# Mutating a minibinder against DNA polymerase III subunit chi

The surface that this minibinder covered on DNA polymerase III subunit chi, from Alphaproteobacteria, included a helix bearing acidic side chains and a tryptophan, followed by a long loop of mixed hydrophobic and charged residues. The 85-residue binder faced it with four β-strands. Every structure and binding change described here came from a computer prediction, and none was measured.

Target sequence: MNEVSFYHLQSEPLARALPRLLEKVTERGFRVLVRGQTEEQLEQLDDALWSYRADSFLPHAVAGEGVDPAAQPVLLTRETEGNANGAAVLVLIEHAPAADLAAFDRCLYLFDGEDEASLTAARTRWRELKDSDIPVSYYQQTEAGWKKMA

Starting binder sequence: MSEEQKAILEKLKKAVESSPGVQVQSANAYERNGRATFDAFLIATEEQAKKLMAEFEKYKGKIDVRAAFKIGDKTLHVQLREKAQ

This is the structural model for those sequences.
Amino acid sequence: MNEVSFYHLQSEPLARALPRLLEKVTERGFRVLVRGQTEEQLEQLDDALWSYRADSFLPHAVAGEGVDPAAQPVLLTRETEGNANGAAVLVLIEHAPAADLAAFDRCLYLFDGEDEASLTAARTRWRELKDSDIPVSYYQQTEAGWKKMA
Amino acid sequence: MSEEQKAILEKLKKAVESSPGVQVQSANAYERNGRATFDAFLIATEEQAKKLMAEFEKYKGKIDVRAAFKIGDKTLHVQLREKAQ
């Protein structure tokens, strides 16, 4: 595990921020596994990935019957462990669990910086990772993009 | 109306699958929340993409269609779904 990067959302919602991050990661040739918490959340993200920009090409799918996970450069799932699409990059949405971080090269952790429970969970996760000697970085969303805070 | 929409989806899925020279990056057929869906990411020439998109447009009032072609990259993405209840 090379690094966990914290992405503090505030000026734009997840549905706008995540597609742009995924574009950057996939343009570098990495496959991505996205862990969310509910089917409704994954449906909203799926819709966002299909529609956030007309000139983007971001192959993806939500895991489930009728989807071949190994074929997906970006796979969205509710599973709490495993790596069905052979991803190098793990994306965690909010409280999605991450007991298997060691199976991935890096992790992007996105959370709602306007929500107290999300902030509390992020602070707890930050301390746990620091205590485990896992490199962490922290980005806070601005109107101009992401600003590294630590 | 559900039977008509599913027949349209099957017809359009076959049109994608039978297009010579179109390279499928991914293609998925599933049902979620009672809505049949076909989605695909394709590599296609401008001529191939125009033919497919024109076919999809015929049914835009009967099913939900999202499709876009980026000429410079020869990339076509499409999502075809039954309309929400």

Each mutant was made from the best binder so far, called the working design, and compared with it. Mutated residues always belong to the binder.

## S26T

Ser26, on the first strand, only grazed target Ala71 and Gln72. With S26T, predicted binding went up sharply.

Thr26 rested against target Pro59 and Pro73. Binder Gln25 and Ile43 gained contact with target Phe57, while binder His77 left that ring and hydrogen-bonded to the backbone of target Ser56. Threonine's extra methyl group probably fitted the nonpolar proline rings and helped seat the sheet. S26T was carried forward.

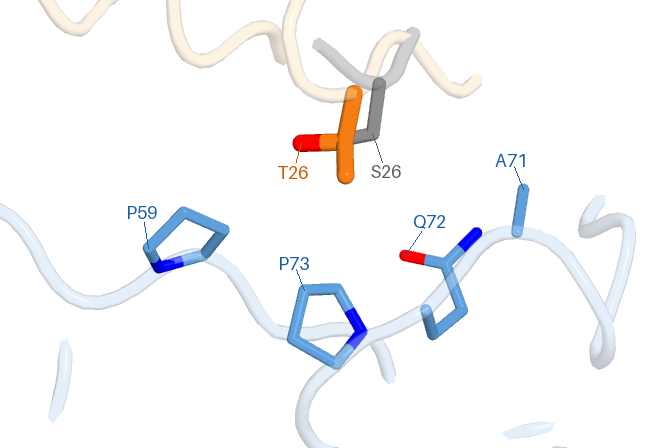
S26T is shown with the old side chain in gray, the new one in orange, and target Pro59, Ala71, Gln72 and Pro73 in blue. The close-ups each come from a single predicted structure, whose polar contacts are dashed; a bond that most other predictions lack is treated as absent in the text.

## F41S + K70I

Phe41, on the second strand, lay among target Trp50, Phe57, Leu58, Pro59 and His60. Lys70, on the third, touched target Asp55. As a result of F41S + K70I, a great deal of predicted affinity was lost.

The mutant could not be placed reliably on the target. A small, polar serine would plausibly fill a largely hydrophobic site poorly, but this pair did not separate the effects of its mutations. Neither was kept.

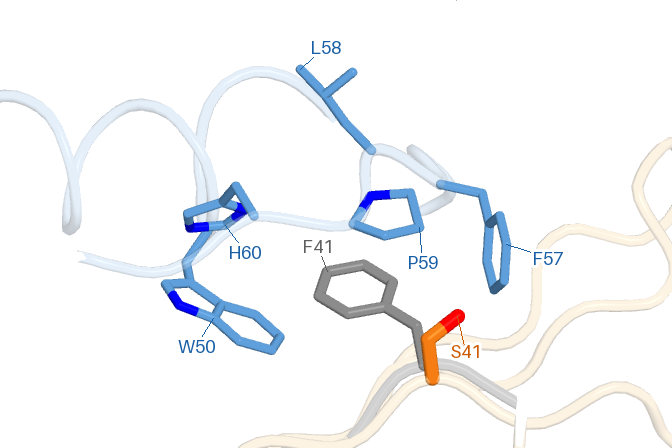
F41S is laid onto the earlier design's pose, beside target Trp50, Phe57, Leu58, Pro59 and His60.

## T26S + T75I

Thr26 sat against target Pro59 and Pro73, and Thr75, on the fourth strand, against target Phe57. T26S + T75I seemed to diminish predicted affinity greatly.

The binder shifted. Ser26 hydrogen-bonded to target Gln72, Ile75 still touched target Phe57, and binder Gln25 lost that ring. Undoing S26T could have been enough to cause the drop, leaving the effect of Ile75 uncertain. The pair was discarded.

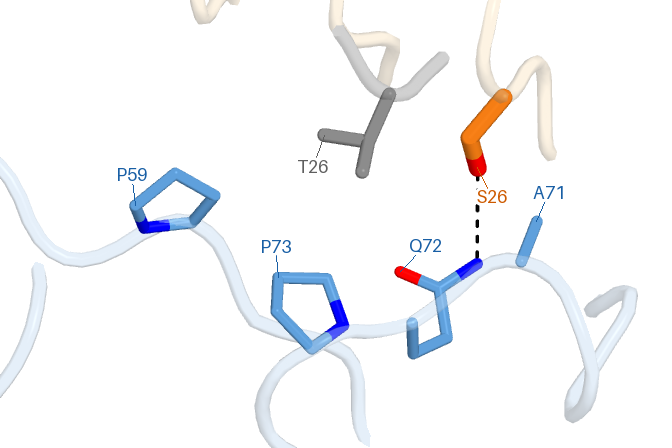
T26S is shown with target Pro59, Ala71, Gln72 and Pro73.

## T26F + Q79F

Thr26 met the target's prolines, while Gln79, on the fourth strand, leaned on target Trp50. Under T26F + Q79F, modelled binding was far worse.

No dependable pose emerged. A phenyl ring may have been too large for the space that threonine occupied, although the change beside target Trp50 could also have been responsible. The working design stood.

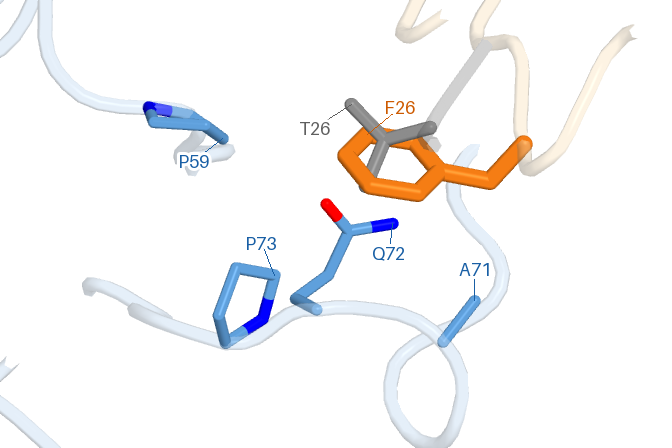
T26F is shown with target Pro59, Ala71, Gln72 and Pro73.

## F41A

The ring of Phe41 reached both target Trp50 and the target loop from Phe57 to His60. Against the target, F41A made for a much worse predicted binder.

Ala41 held no lasting contact, and binder Gln25 and Ile43 both lost target Phe57. New contacts, including a backbone hydrogen bond between binder Ala29 and target Gly66, did not compensate. This single mutation suggested that the ring anchored the surrounding packing, which also fitted the result for the serine mutant. Phe41 stayed.

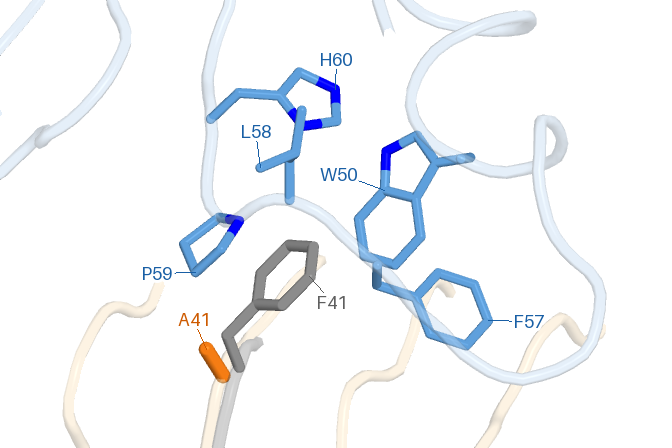
F41A is shown with target Trp50, Phe57, Leu58, Pro59 and His60.

## A68T

Ala68, on the third strand, made only glancing contact with target Ala54. In the predictions, A68T seemed strongly unfavorable to binding when placed in the working design.

The complex was too uncertain for contacts to explain the loss. One possibility is that threonine, which branches right beside the backbone, crowded the target loop. The mutation was dropped.

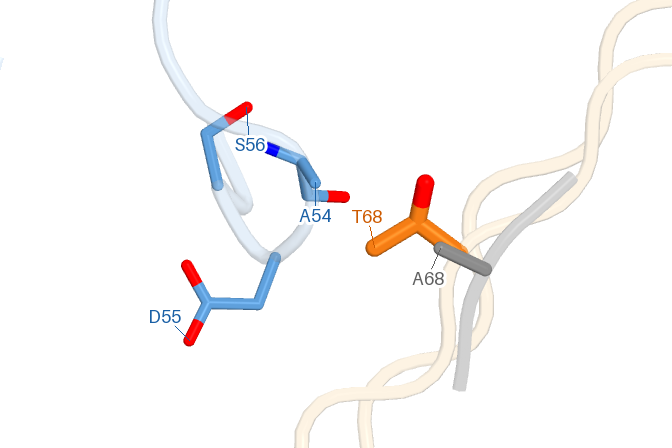
A68T is laid onto the earlier design's pose, near target Ala54, Asp55 and Ser56.

## T26S + E82Q

Thr26 lay against target Pro59 and Pro73, whereas Glu82, in a loop, had no regular partner on the target. With T26S + E82Q, computed binding went down steeply.

Ser26 merely brushed target Ala71, and Gln82 remained unengaged. The binder moved, and its Asp39 and Phe41 lost target Trp50. Given the earlier comparison of serine and threonine alone, the missing methyl group was the likelier cause. Neither mutation was retained.

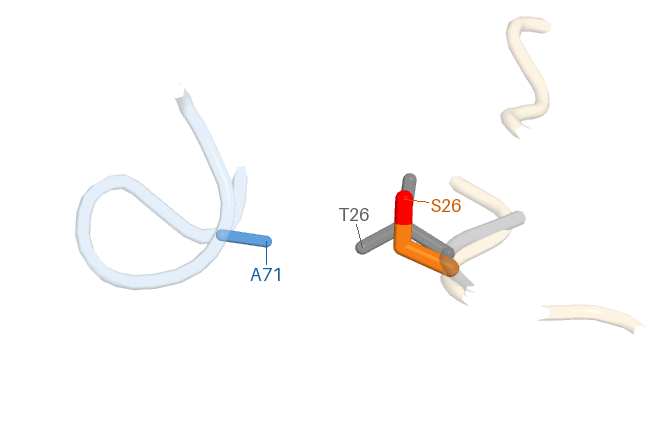
T26S is shown near target Ala71, with the old binder laid onto the new pose.

## K70R

Lys70 rested against target Asp55. As a result of K70R, much of the predicted affinity was lost.

Arg70 lay close to target Arg53, and binder Ile43 lost target Phe57. Both lysine and arginine are positive, but the longer, broader arginine may have carried its charge near enough to target Arg53 to be repelled. Lys70 stayed.

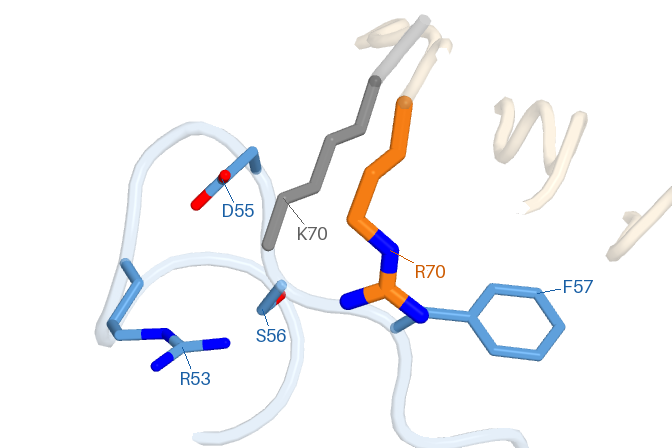
K70R is shown with target Arg53, Asp55, Ser56 and Phe57.

## R66D + K70R

Arg66, on the third strand, formed a salt bridge with target Asp47 and touched target Trp50, while Lys70 met target Asp55. R66D + K70R seemed to diminish predicted affinity.

Asp66 scarcely reached target Trp50. Arg70 again approached target Arg53, but also touched target Asp55 and hydrogen-bonded to its backbone. The loss was milder than with K70R alone, so removing the salt bridge apparently added no harm in this setting. The pair was set aside.

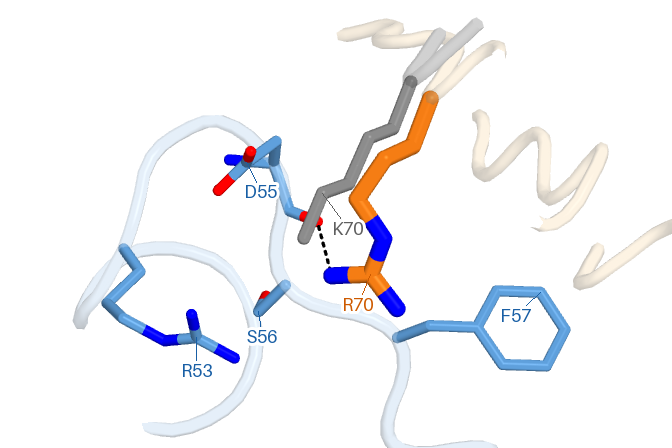
K70R, from the double mutant, is shown with target Arg53, Asp55, Ser56 and Phe57.

## R32A

Arg32, on the first strand, made a salt bridge with target Asp46 and lay along target Glu43 and Val62. Under R32A, predicted binding was much worse.

Ala32 had no persistent contact, and the binder adopted a different pose. The long, positive arginine probably helped orient the sheet against the acidic helix. Arg32 was kept.

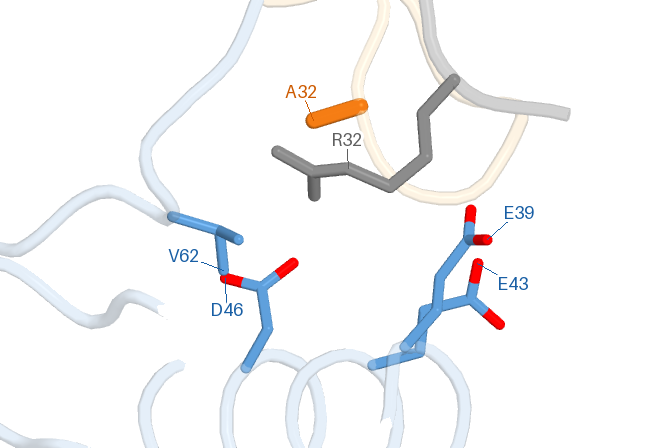
R32A is shown with target Glu39, Glu43, Asp46 and Val62.

## A68K + H77N

Ala68 just reached target Ala54. His77, on the fourth strand, touched target Trp50 and Asp55 and hydrogen-bonded to the backbone of target Ser56. Against the target, A68K + H77N made for a better predicted binder.

Lys68 lay against target Trp50 and Phe57, hydrogen-bonding to the backbones of target Trp50 and Ser56 and to that serine's side chain. Asn77 bonded to the backbone of target Ala54. Binder Arg32 and Arg66 each now paired with both target Asp46 and Asp47, although binder Gln79 lost target Trp50.

Lysine plausibly suited this site because its hydrocarbon stem can cover aromatic rings while its amino group reaches carbonyl oxygens. The smaller Asn77 may have made room, but neither mutation was tested alone. Both joined S26T in the working design.

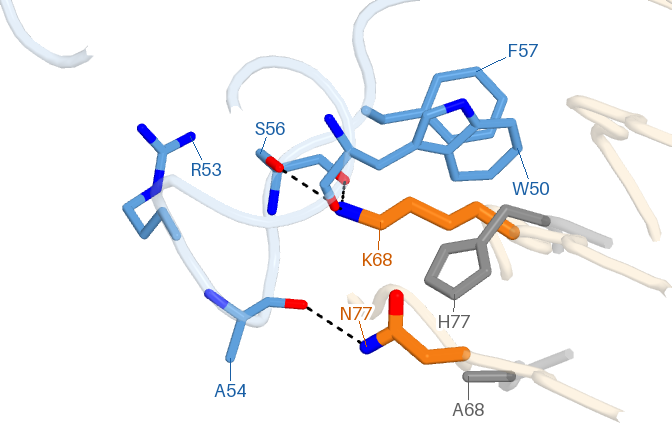
A68K + H77N is shown with target Trp50, Arg53, Ala54, Ser56 and Phe57, with the old binder laid onto the new pose.

## I43L

Ile43, on the second strand, touched target Phe57. Placed in the working design, I43L seemed inconsequential for predicted binding.

Leu43 met the same ring, though binder Arg32 lost its salt bridge to target Asp47. Either of these similarly sized hydrophobic side chains apparently served. With no clear gain, Ile43 stayed.

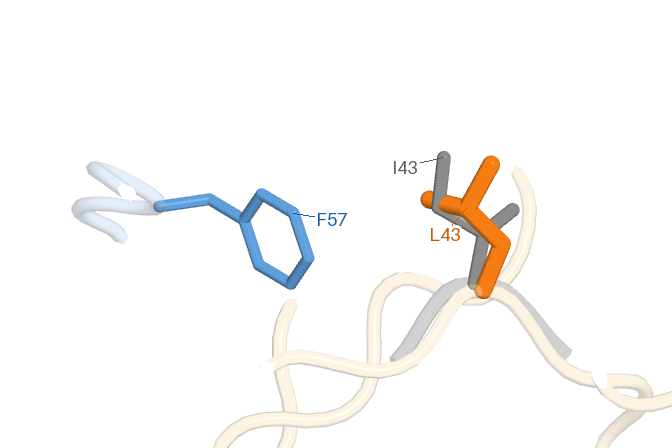
I43L is shown beside target Phe57.

## R66E

Arg66 paired with target Asp46 and Asp47 and leaned on target Trp50. With R66E, predicted binding more or less stayed put.

Glu66 still touched target Trp50, while binder Arg32 gained target Val62 and lost its bridge to target Asp47. Tolerance of a reversed charge suggested that the salt bridges of Arg66 contributed little overall, as can happen when water competes for charged groups. The mutation was not adopted.

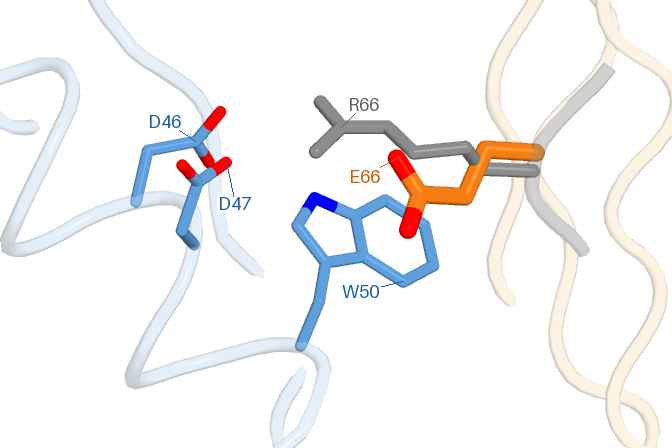
R66E is shown with target Asp46, Asp47 and Trp50.

## K68H + K70T

Lys68 hydrogen-bonded to target Trp50 and Ser56 and lay against target Trp50 and Phe57. Lys70 also touched that phenylalanine. As a result of K68H + K70T, predicted affinity was heavily reduced.

His68 kept the aromatic contacts and backbone hydrogen bonds but lacked the bond to the side chain of target Ser56. Thr70 still met target Phe57, which binder Ile43 lost. The reach or charge of either lysine may have mattered, but these modest contact changes did not fully explain the drop. Both lysines stayed.

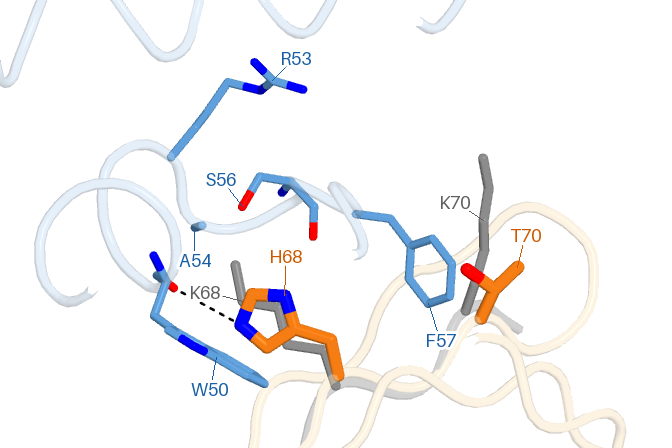
K68H + K70T is shown with target Trp50, Arg53, Ala54, Ser56 and Phe57.

## D39N + F69G

Asp39, on the second strand, touched target Trp50, and Phe69, on the third, skimmed target Phe57. D39N + F69G seemed to diminish computed affinity severely.

Asn39 made no stable contact, Gly69 only grazed target Ala54, and binder Gln25 and Thr26 lost target Pro59. Replacing a large strand residue with flexible glycine may have loosened the sheet, though the lost contact at position 39 could also have mattered. The pair was rejected.

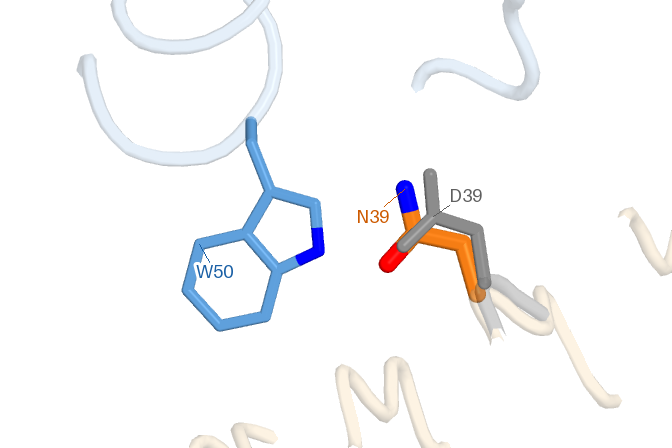
D39N is shown beside target Trp50.

## R66V

Arg66 bridged to target Asp46 and Asp47 while lying against target Trp50. Under R66V, modelled binding was essentially unaffected.

Val66 kept the tryptophan contact. Binder Arg32 lost its bridge to target Asp46 and hydrogen-bonded to the backbone of target Val62. Arginine, glutamate and valine all reached target Trp50, so that contact may have counted for more than charge. The working design was unchanged.

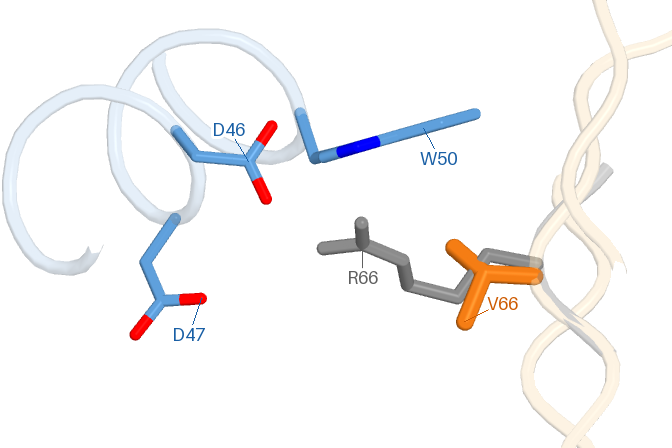
R66V is shown with target Asp46, Asp47 and Trp50.

## Q25E + Y30F

On the first strand, Gln25 touched target Phe57 and Pro59, and Tyr30 covered target Gly66 and Val67. Against the target, Q25E + Y30F made for a binder of about the same predicted strength.

Glu25 preserved its contacts, probably because it resembles glutamine in shape. Phe30 only skimmed target Glu65, Gly66 and Val67, hinting that close packing there was dispensable. Neither mutation was carried forward.

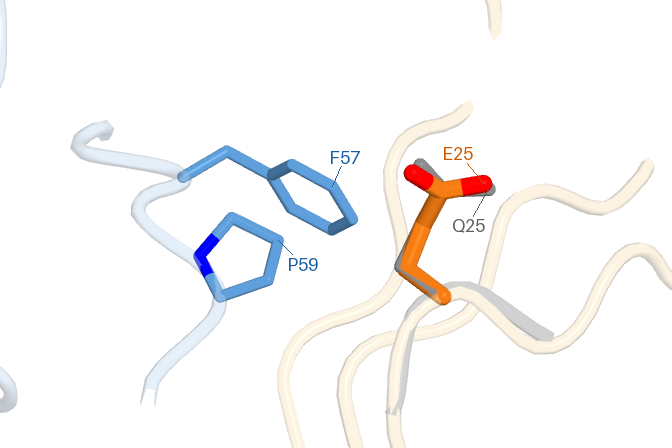
Q25E is shown with target Phe57 and Pro59.

## S26T + A68K + H77N

The best design overall carried S26T + A68K + H77N. It was predicted to bind far better than the starting binder, and its interface was modelled with confidence.

Final binder sequence: MSEEQKAILEKLKKAVESSPGVQVQTANAYERNGRATFDAFLIATEEQAKKLMAEFEKYKGKIDVRAKFKIGDKTLNVQLREKAQ

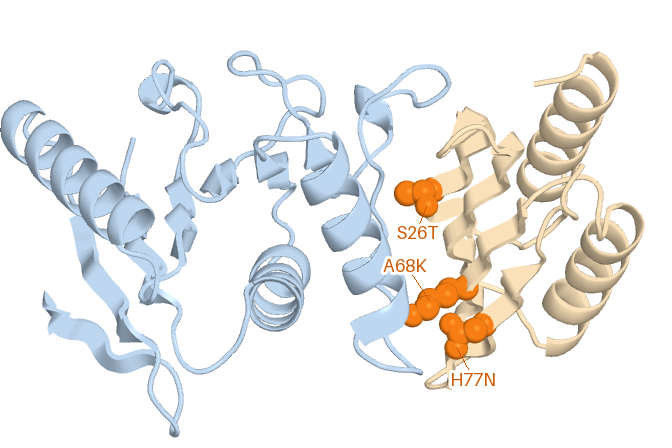
The whole final complex is shown with the target in pale blue, the binder in pale orange, and the side chains changed by S26T + A68K + H77N as orange spheres.

## What this target wants from a binder

The predictions favored a sheet fitted closely around target Trp50, Phe57 and Pro59. On the binder, that meant a large aromatic ring at position 41, threonine at 26, and isoleucine or leucine at 43. They also favored Lys68 together with Asn77, hydrogen-bonding to the target backbone, and a long, positive Arg32 facing the acidic helix. Binder position 66 accepted positive, negative or nonpolar side chains that reached target Trp50, and Q25E + Y30F was tolerated.

The predictions disfavored shrinking binder Phe41 or Arg32, and placing serine at 26, threonine at 68, or arginine at 70 beside target Arg53. Phenylalanines at 26 and 79, replacement of the lysines at 68 and 70, and D39N + F69G also looked best avoided, although that evidence applied only to each pair as a whole.